Substitutions in a minibinder against a TPM domain-containing protein

The target was a TPM domain-containing protein from Verrucomicrobiales.

Target sequence: MKFLLQLACGIAFLTAAEAKTAQPERWYQERVAAVLQGKMEVRVEDGRVDVLTGTHAIEVEFAAKWKNSIGQALWYAMQTNKAAGIVIVIEDAKRDRPDAIRLGSLIASQKLPIKLWLWPDDFVKPKS

Starting binder sequence: NDADEPLIGFTEEEIAARVEKFKRQYDDASADFLKSLNANGSSSASDAAFQGLFKALQDYQSFLKQRAIARQ

All structures and outcomes described here came from computational prediction, and none was measured in a laboratory.

The first variant carried Leu37Arg, in the binder's first helix, and its predicted binding was weaker than that of the starting design. A hydrophobic side chain had become a long, positively charged one. Neither design could be placed reliably on the target, so no contacts explained the difference. The starting design remained the baseline, meaning the best design so far and the one from which the next variant was made.

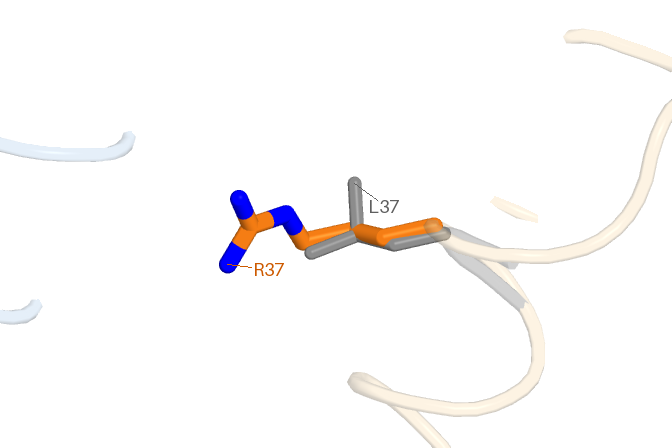
Leu37Arg is overlaid with the old side chain in gray and the new one in orange; target residues, blue in close-ups, are too distant to appear here. Dashes in these pictures mark polar contacts in a single prediction; the text follows the consensus of the predictions, so the two can differ.

Lys23Tyr, also in the first helix, was computed to be unfavorable. It exchanged a flexible, charged side chain for an aromatic ring. The binder's position on the target was still uncertain, which left the cause unknown, and the substitution was dropped.

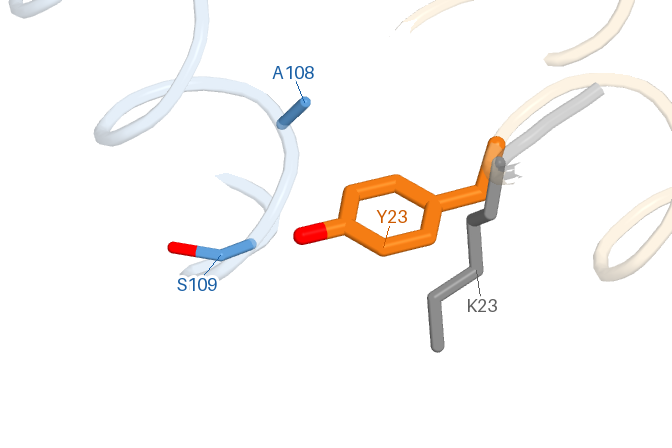
An overlay shows Lys23Tyr with target residues Ala108 and Ser109.

With Lys23Arg/Tyr60Phe/Arg67Pro, predicted binding was weaker, and the baseline stayed as it was. Binder positions 60 and 67 lay in the second helix. Proline tends to disrupt helices because it cannot donate a backbone hydrogen bond, but with simultaneous changes and no dependable model of the complex, no single substitution could be blamed.

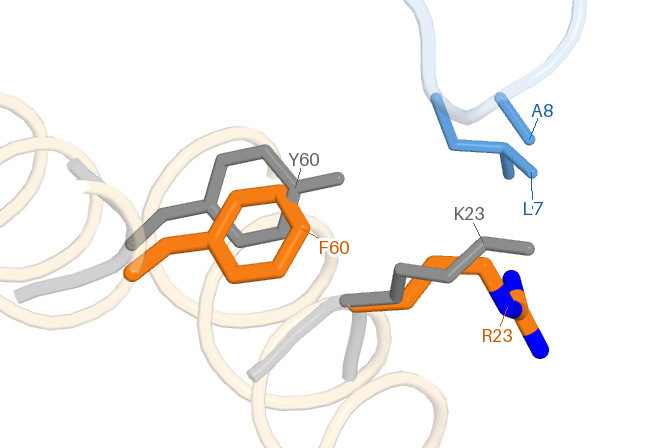
Tyr60Phe and Lys23Arg appear in an overlay with target residues Leu7 and Ala8.

Asn38Asp/Phe54Lys/Tyr60Met left predicted binding about the same. It added a negative charge to the first helix and replaced two aromatic residues in the second, and the binder still had no well-defined placement. An unchanged result can hide effects that cancel, so this said little about the individual substitutions. The set was not kept.

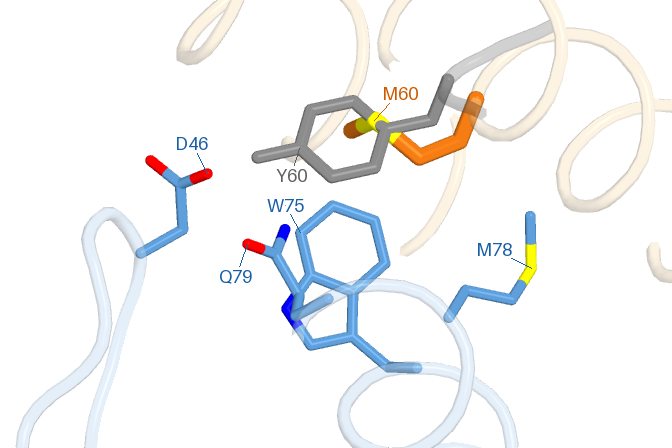
Tyr60Met is shown with target residues Asp46, Trp75, Met78 and Gln79.

Tyr60Phe on its own made predicted binding far stronger and became the new baseline. The binder now had a well-defined place on the target, with its Phe60 against Trp75 and Gln79 of a target helix. Phenylalanine is tyrosine without the hydroxyl group, and burying a hydroxyl without a hydrogen-bond partner is costly, which may explain the gain. The same substitution had been present in Lys23Arg/Tyr60Phe/Arg67Pro, where one or both of its companions had evidently masked the benefit.

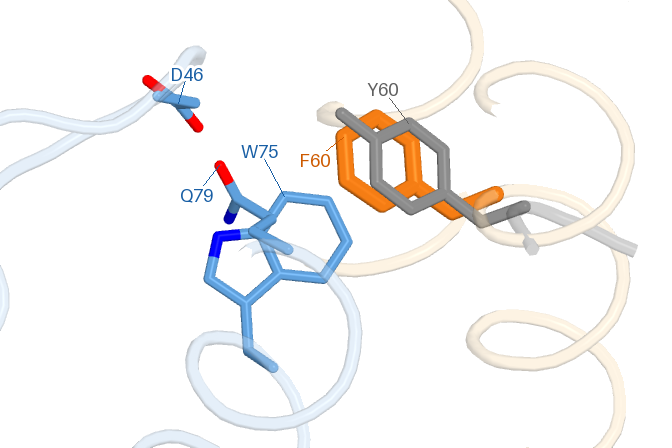
Target residues Asp46, Trp75 and Gln79 are drawn around Tyr60Phe.

Leu34Phe was computed to be strongly unfavorable and was discarded. In the baseline, Leu34 of the binder's first helix rested against target Lys67 and Asn68, whereas the variant could not be positioned with confidence. Both side chains are hydrophobic, so the likely difficulty was shape: a broad, rigid ring may not have fitted where leucine did.

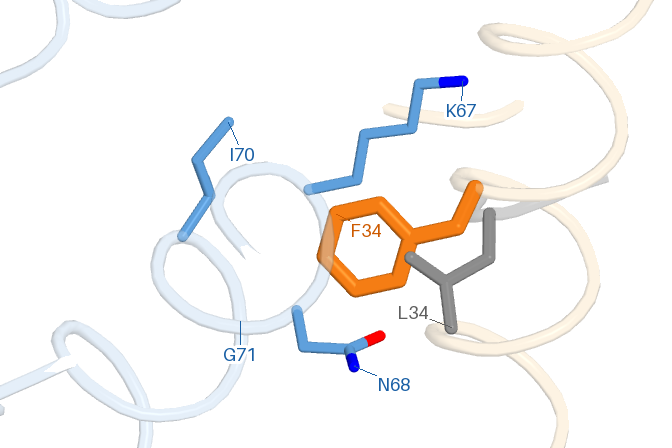
Leu34Phe is superimposed on the baseline complex beside target Lys67, Asn68, Ile70 and Gly71.

Predicted binding was stronger with Val19Phe, which was carried forward. Valine at this first-helix position had only grazed target Glu45, while phenylalanine lay against both Glu45 and Asp46 in a target loop. Even acidic residues offer carbon atoms for packing, and the longer side chain probably covered surface that valine could not reach. The gain came despite lost contacts between binder Leu57 and target Trp75 and between binder Arg67 and target Glu45.

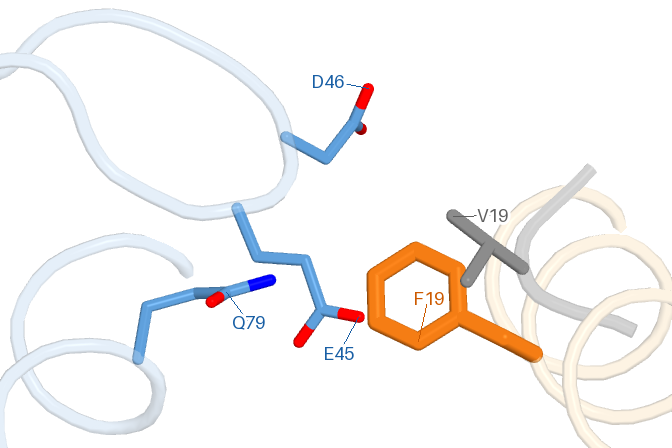
Val19Phe is shown near target residues Glu45, Asp46 and Gln79.

Ser42Tyr, in the loop joining the binder's helices, weakened predicted binding and was not retained. Serine had formed a hydrogen bond to target Lys67, and tyrosine instead leaned on target Leu106. Binder Leu57 regained target Trp75, but binder Leu37 lost its packing with target Leu106, as did binder Phe50 with target Gln110. The bulky ring seemed to make its own contact at the expense of its neighbors.

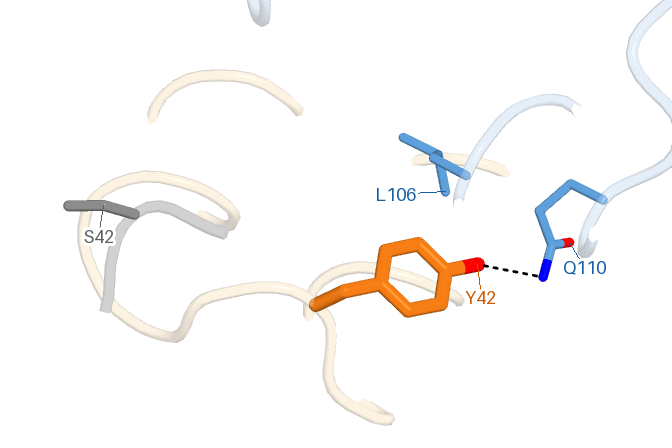
An overlay shows Ser42Tyr with target residues Leu106 and Gln110.

For Leu37Glu, predicted binding was far weaker, so leucine stayed. It had been nestled against target Lys67 and Leu106, and with glutamate the complex was no longer reliably modelled. A nearby lysine can make an acidic residue look attractive, but much of a lysine side chain is hydrocarbon. Since arginine had also been unfavorable here, the position appeared to need nonpolar packing more than a charge of either sign.

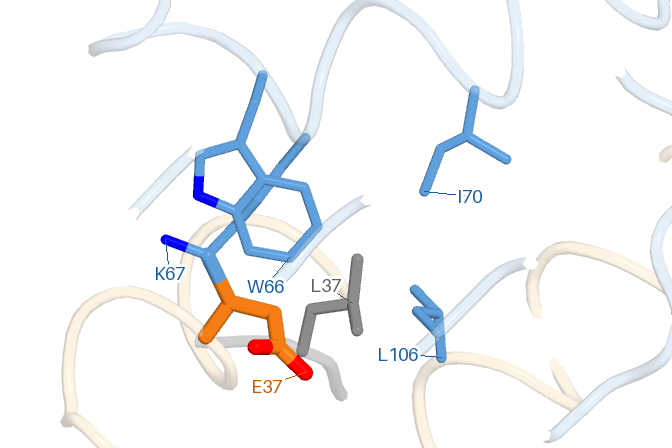
Leu37Glu is shown among target residues Trp66, Lys67, Ile70 and Leu106.

Ser42Glu was computed to be highly unfavorable and was set aside. The baseline's loop serine had been hydrogen-bonded to target Lys67, but the variant had no dependable placement, although glutamate could in principle pair with that lysine. Taken with the tyrosine result, this suggested that the loop had little tolerance for a larger side chain at this point.

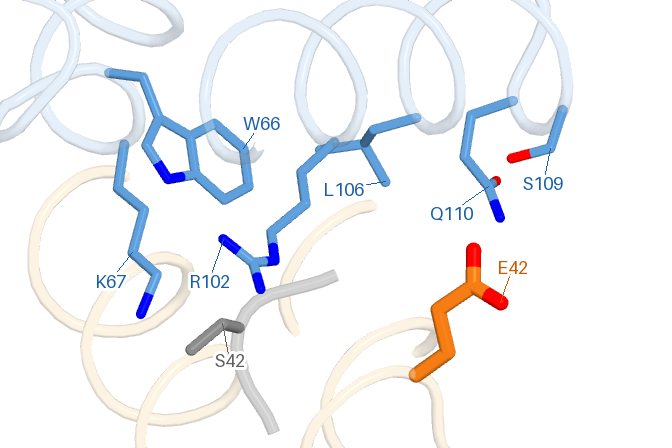
Ser42Glu is superimposed on the baseline complex near target Trp66, Lys67, Arg102 and Leu106.

Leu57Ile, in the second helix, gave far stronger predicted binding and joined the baseline. Leucine had contacted target Leu74 and Met78, and isoleucine kept both while also reaching Trp75. Elsewhere, binder Leu53 and Leu64 gained packing with target Gly71 and Glu45, respectively, while binder Phe19, Lys23 and Leu37 lost packing with target Asp46, Trp75 and Leu106, respectively. Leucine and isoleucine differ only in where they branch, so the gain plausibly reflected a better match in shape to this hydrophobic patch, along with adjustments across the interface.

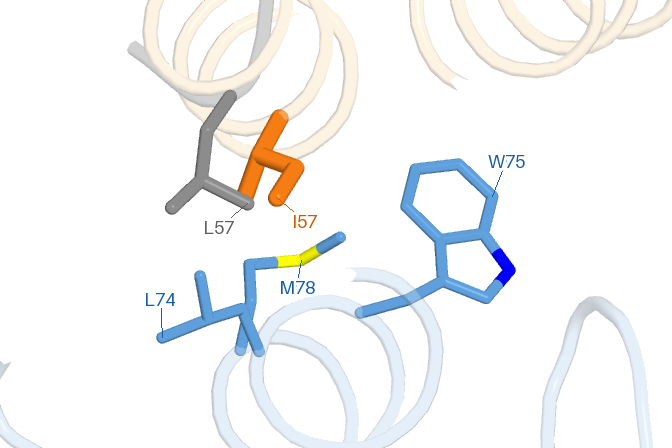
Target residues Leu74, Trp75 and Met78 are drawn around Leu57Ile.

Ser42Gly made no appreciable difference to predicted binding, and serine was retained. In this baseline the serine only brushed target Trp66 and Lys67, and glycine did the same. That the side chain could be removed, while tyrosine and glutamate had both been unfavorable, suggested that small size mattered more here than the serine hydroxyl.

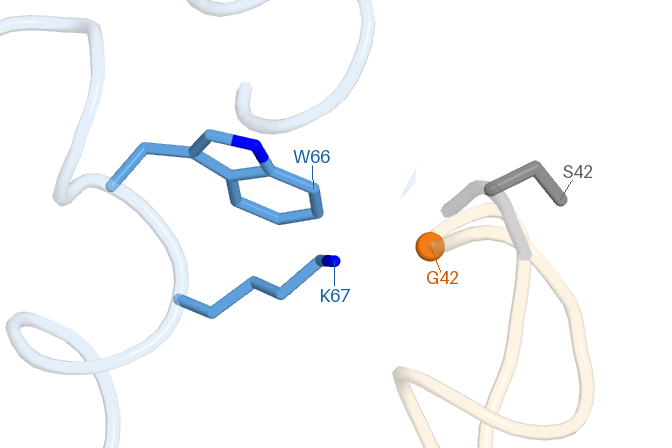
Ser42Gly is shown beside target residues Trp66 and Lys67.

Predicted binding became much weaker with Phe60Val, which was rejected. The phenylalanine ring had spanned target Trp75, Met78 and Gln79, but valine fell short of Gln79. The contacts that binder Leu53, Ile57 and Leu64 had gained with Leu57Ile also disappeared, and new packing by binder Phe19 and Lys23 did not compensate. Set beside the tyrosine comparison, this pointed to a preference for a large, flat side chain without a polar tip.

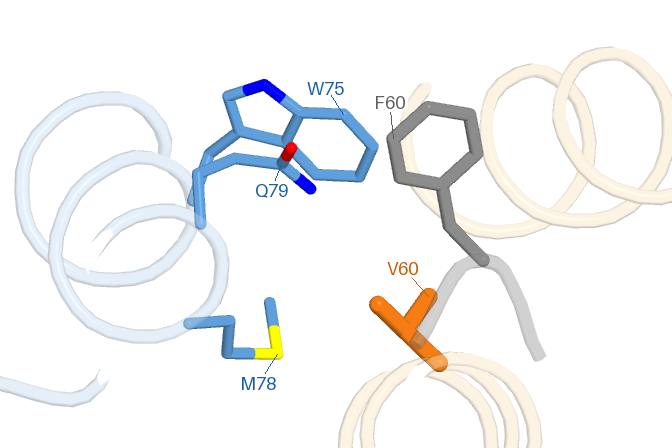
Phe60Val appears with target residues Trp75, Met78 and Gln79.

Ala56Phe, in the second helix, was computed to be very unfavorable and was not adopted. Alanine had scarcely reached target Trp75, whereas phenylalanine pressed against Trp75 and Met78, and the binder shifted on the target. Binder Lys23, Tyr26 and Leu37 gained contacts, but binder Leu53, Ile57 and Phe60 lost theirs with target Gly71, Trp75 and Gln79, respectively. The ring may have acted as a wedge, improving its own packing while disturbing the fit of the surrounding helix.

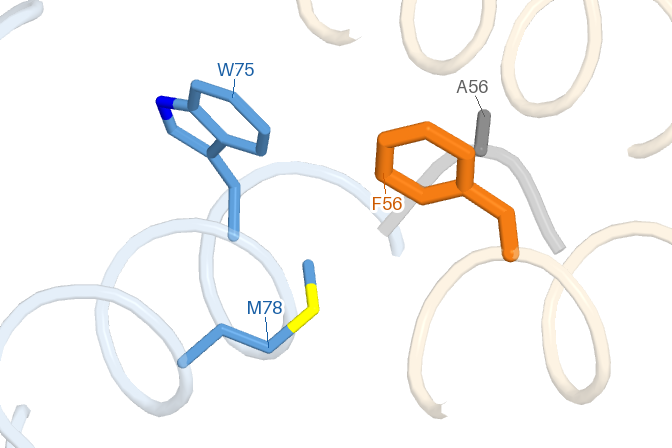
Ala56Phe is shown with target residues Trp75 and Met78.

Ile57Val made predicted binding far weaker, and isoleucine stayed in the baseline. Valine still contacted target Leu74 and Met78 but no longer reached Trp75. It branches as isoleucine does but is one carbon shorter, while leucine has the same size and different branching. Both length and shape therefore appeared to matter at this position.

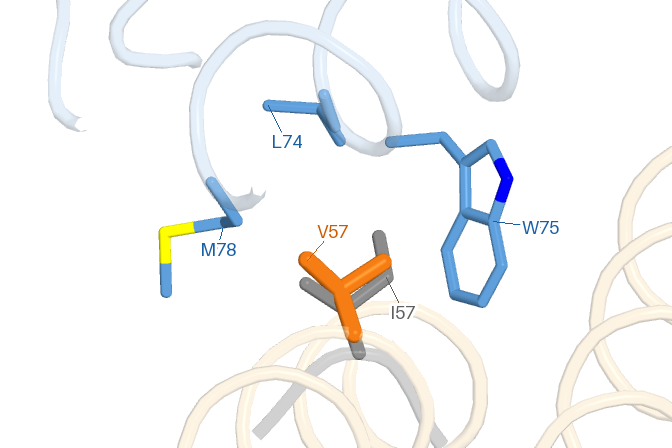
Ile57Val is drawn next to target residues Leu74, Trp75 and Met78.

Gln61Val, one turn farther along the second helix, was computed to be strongly unfavorable and was dropped. Glutamine had lain against target Met78, and with valine the binder's placement became uncertain. A more hydrophobic residue need not be a better partner for methionine. Valine may have been too short, and it is also less favorable in helices than glutamine.

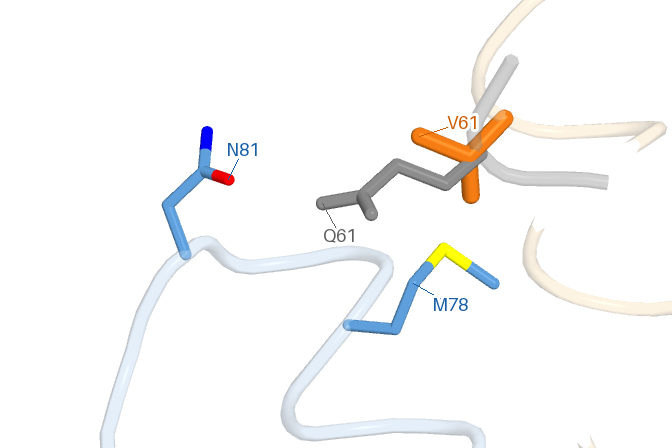
Gln61Val is superimposed on the baseline complex beside target Met78 and Asn81.

With Tyr26Thr, predicted binding was much weaker, leaving the baseline unchanged. This first-helix tyrosine had packed against target Trp75 and formed a hydrogen bond to the backbone of target Gly71. The variant gave no trustworthy arrangement of the complex. Threonine also carries a hydroxyl, but it probably lacked both the reach for that bond and the surface to cover the tryptophan.

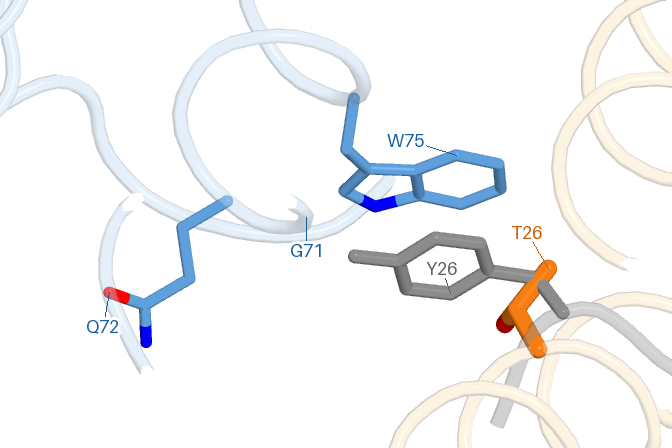
Tyr26Thr is laid over the baseline complex with target Gly71, Gln72 and Trp75.

Asn38Asp/Ser43Val/Phe50Thr was computed to be favorable, and all three substitutions entered the baseline. At binder position 38, a hydrogen bond to target Lys67 became a salt bridge. In the binder loop, Ser43 had rested on target Arg102, while Val43 only skimmed target Leu106. In the second helix, Phe50 had packed against target Leu106, Gln110 and Leu112, and Thr50 instead formed a hydrogen bond to Gln110.

The effects extended along the binder. Its Phe19 gained packing with target Asp46 and Trp75, its Glu20 came close to the similarly charged Asp46, and its Leu53, Ile57 and Phe60 lost contact with target Gly71, Trp75 and Gln79, respectively. The new polar interactions may have outweighed the lost packing, but none of these substitutions was tested alone, so the credit belonged to the set.

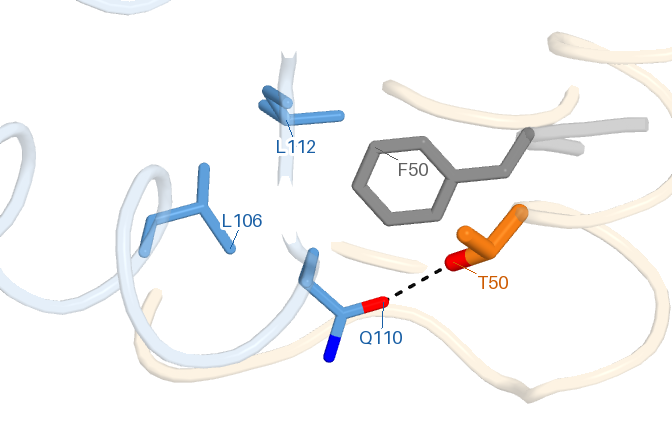
Phe50Thr is shown with target residues Leu106, Gln110 and Leu112.

Lys23Arg alone gave far weaker predicted binding, and lysine was kept. Both side chains packed against target Asp46 and Trp75 and formed a salt bridge with Asp46. Elsewhere, binder Val43 gained a backbone hydrogen bond to target Ser109, binder Phe54 reached target Pro113, and binder Glu20 was no longer close to target Asp46. These changes looked harmless or helpful, so the contacts did not explain the result.

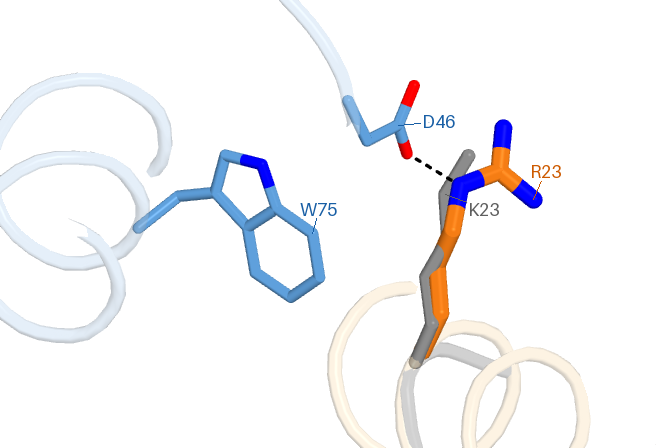
Lys23Arg appears beside target residues Asp46 and Trp75.

The best design overall carried Val19Phe/Asn38Asp/Ser43Val/Phe50Thr/Leu57Ile/Tyr60Phe. Its predicted binding was far stronger than that of the starting design, and its interface was modelled with confidence.

Final binder sequence: NDADEPLIGFTEEEIAARFEKFKRQYDDASADFLKSLDANGSVSASDAATQGLFKAIQDFQSFLKQRAIARQ

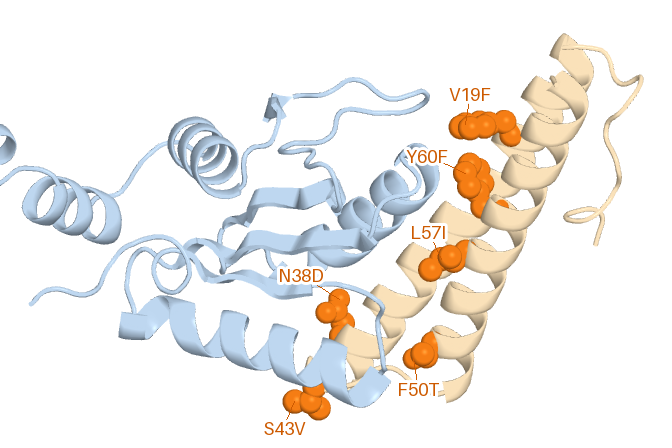
The whole final complex is shown with the target in pale blue, the binder in pale orange and the side chains that differ from the start as orange spheres.

The predictions favored a binder that closely fitted the hydrophobic patch formed by target Leu74, Trp75 and Met78. On the binder, this meant isoleucine at position 57 and phenylalanine at 60, supported by glutamine at 61, a small residue at 56 and a tyrosine at 26 that also bonded to the target backbone. Beside this patch, the target's acidic loop at Glu45 and Asp46 was met by an aromatic ring at binder position 19 and by salt bridges from binder Lys23 and Arg67. Around target Lys67 and Leu106, the predictions favored leucines at binder positions 34 and 37 and a small residue at 42. Binder Asp38, Val43 and Thr50 were favored as a group, with polar links to target Lys67 and Gln110.

The predictions argued against extra bulk at binder positions 34, 42 and 56, a charge at 37, shorter side chains at 26, 57, 60 and 61, and a hydroxyl on the ring at 60. They also disfavored arginine or tyrosine in place of binder Lys23. On this surface, even substitutions usually called conservative produced large changes in predicted binding, in both directions.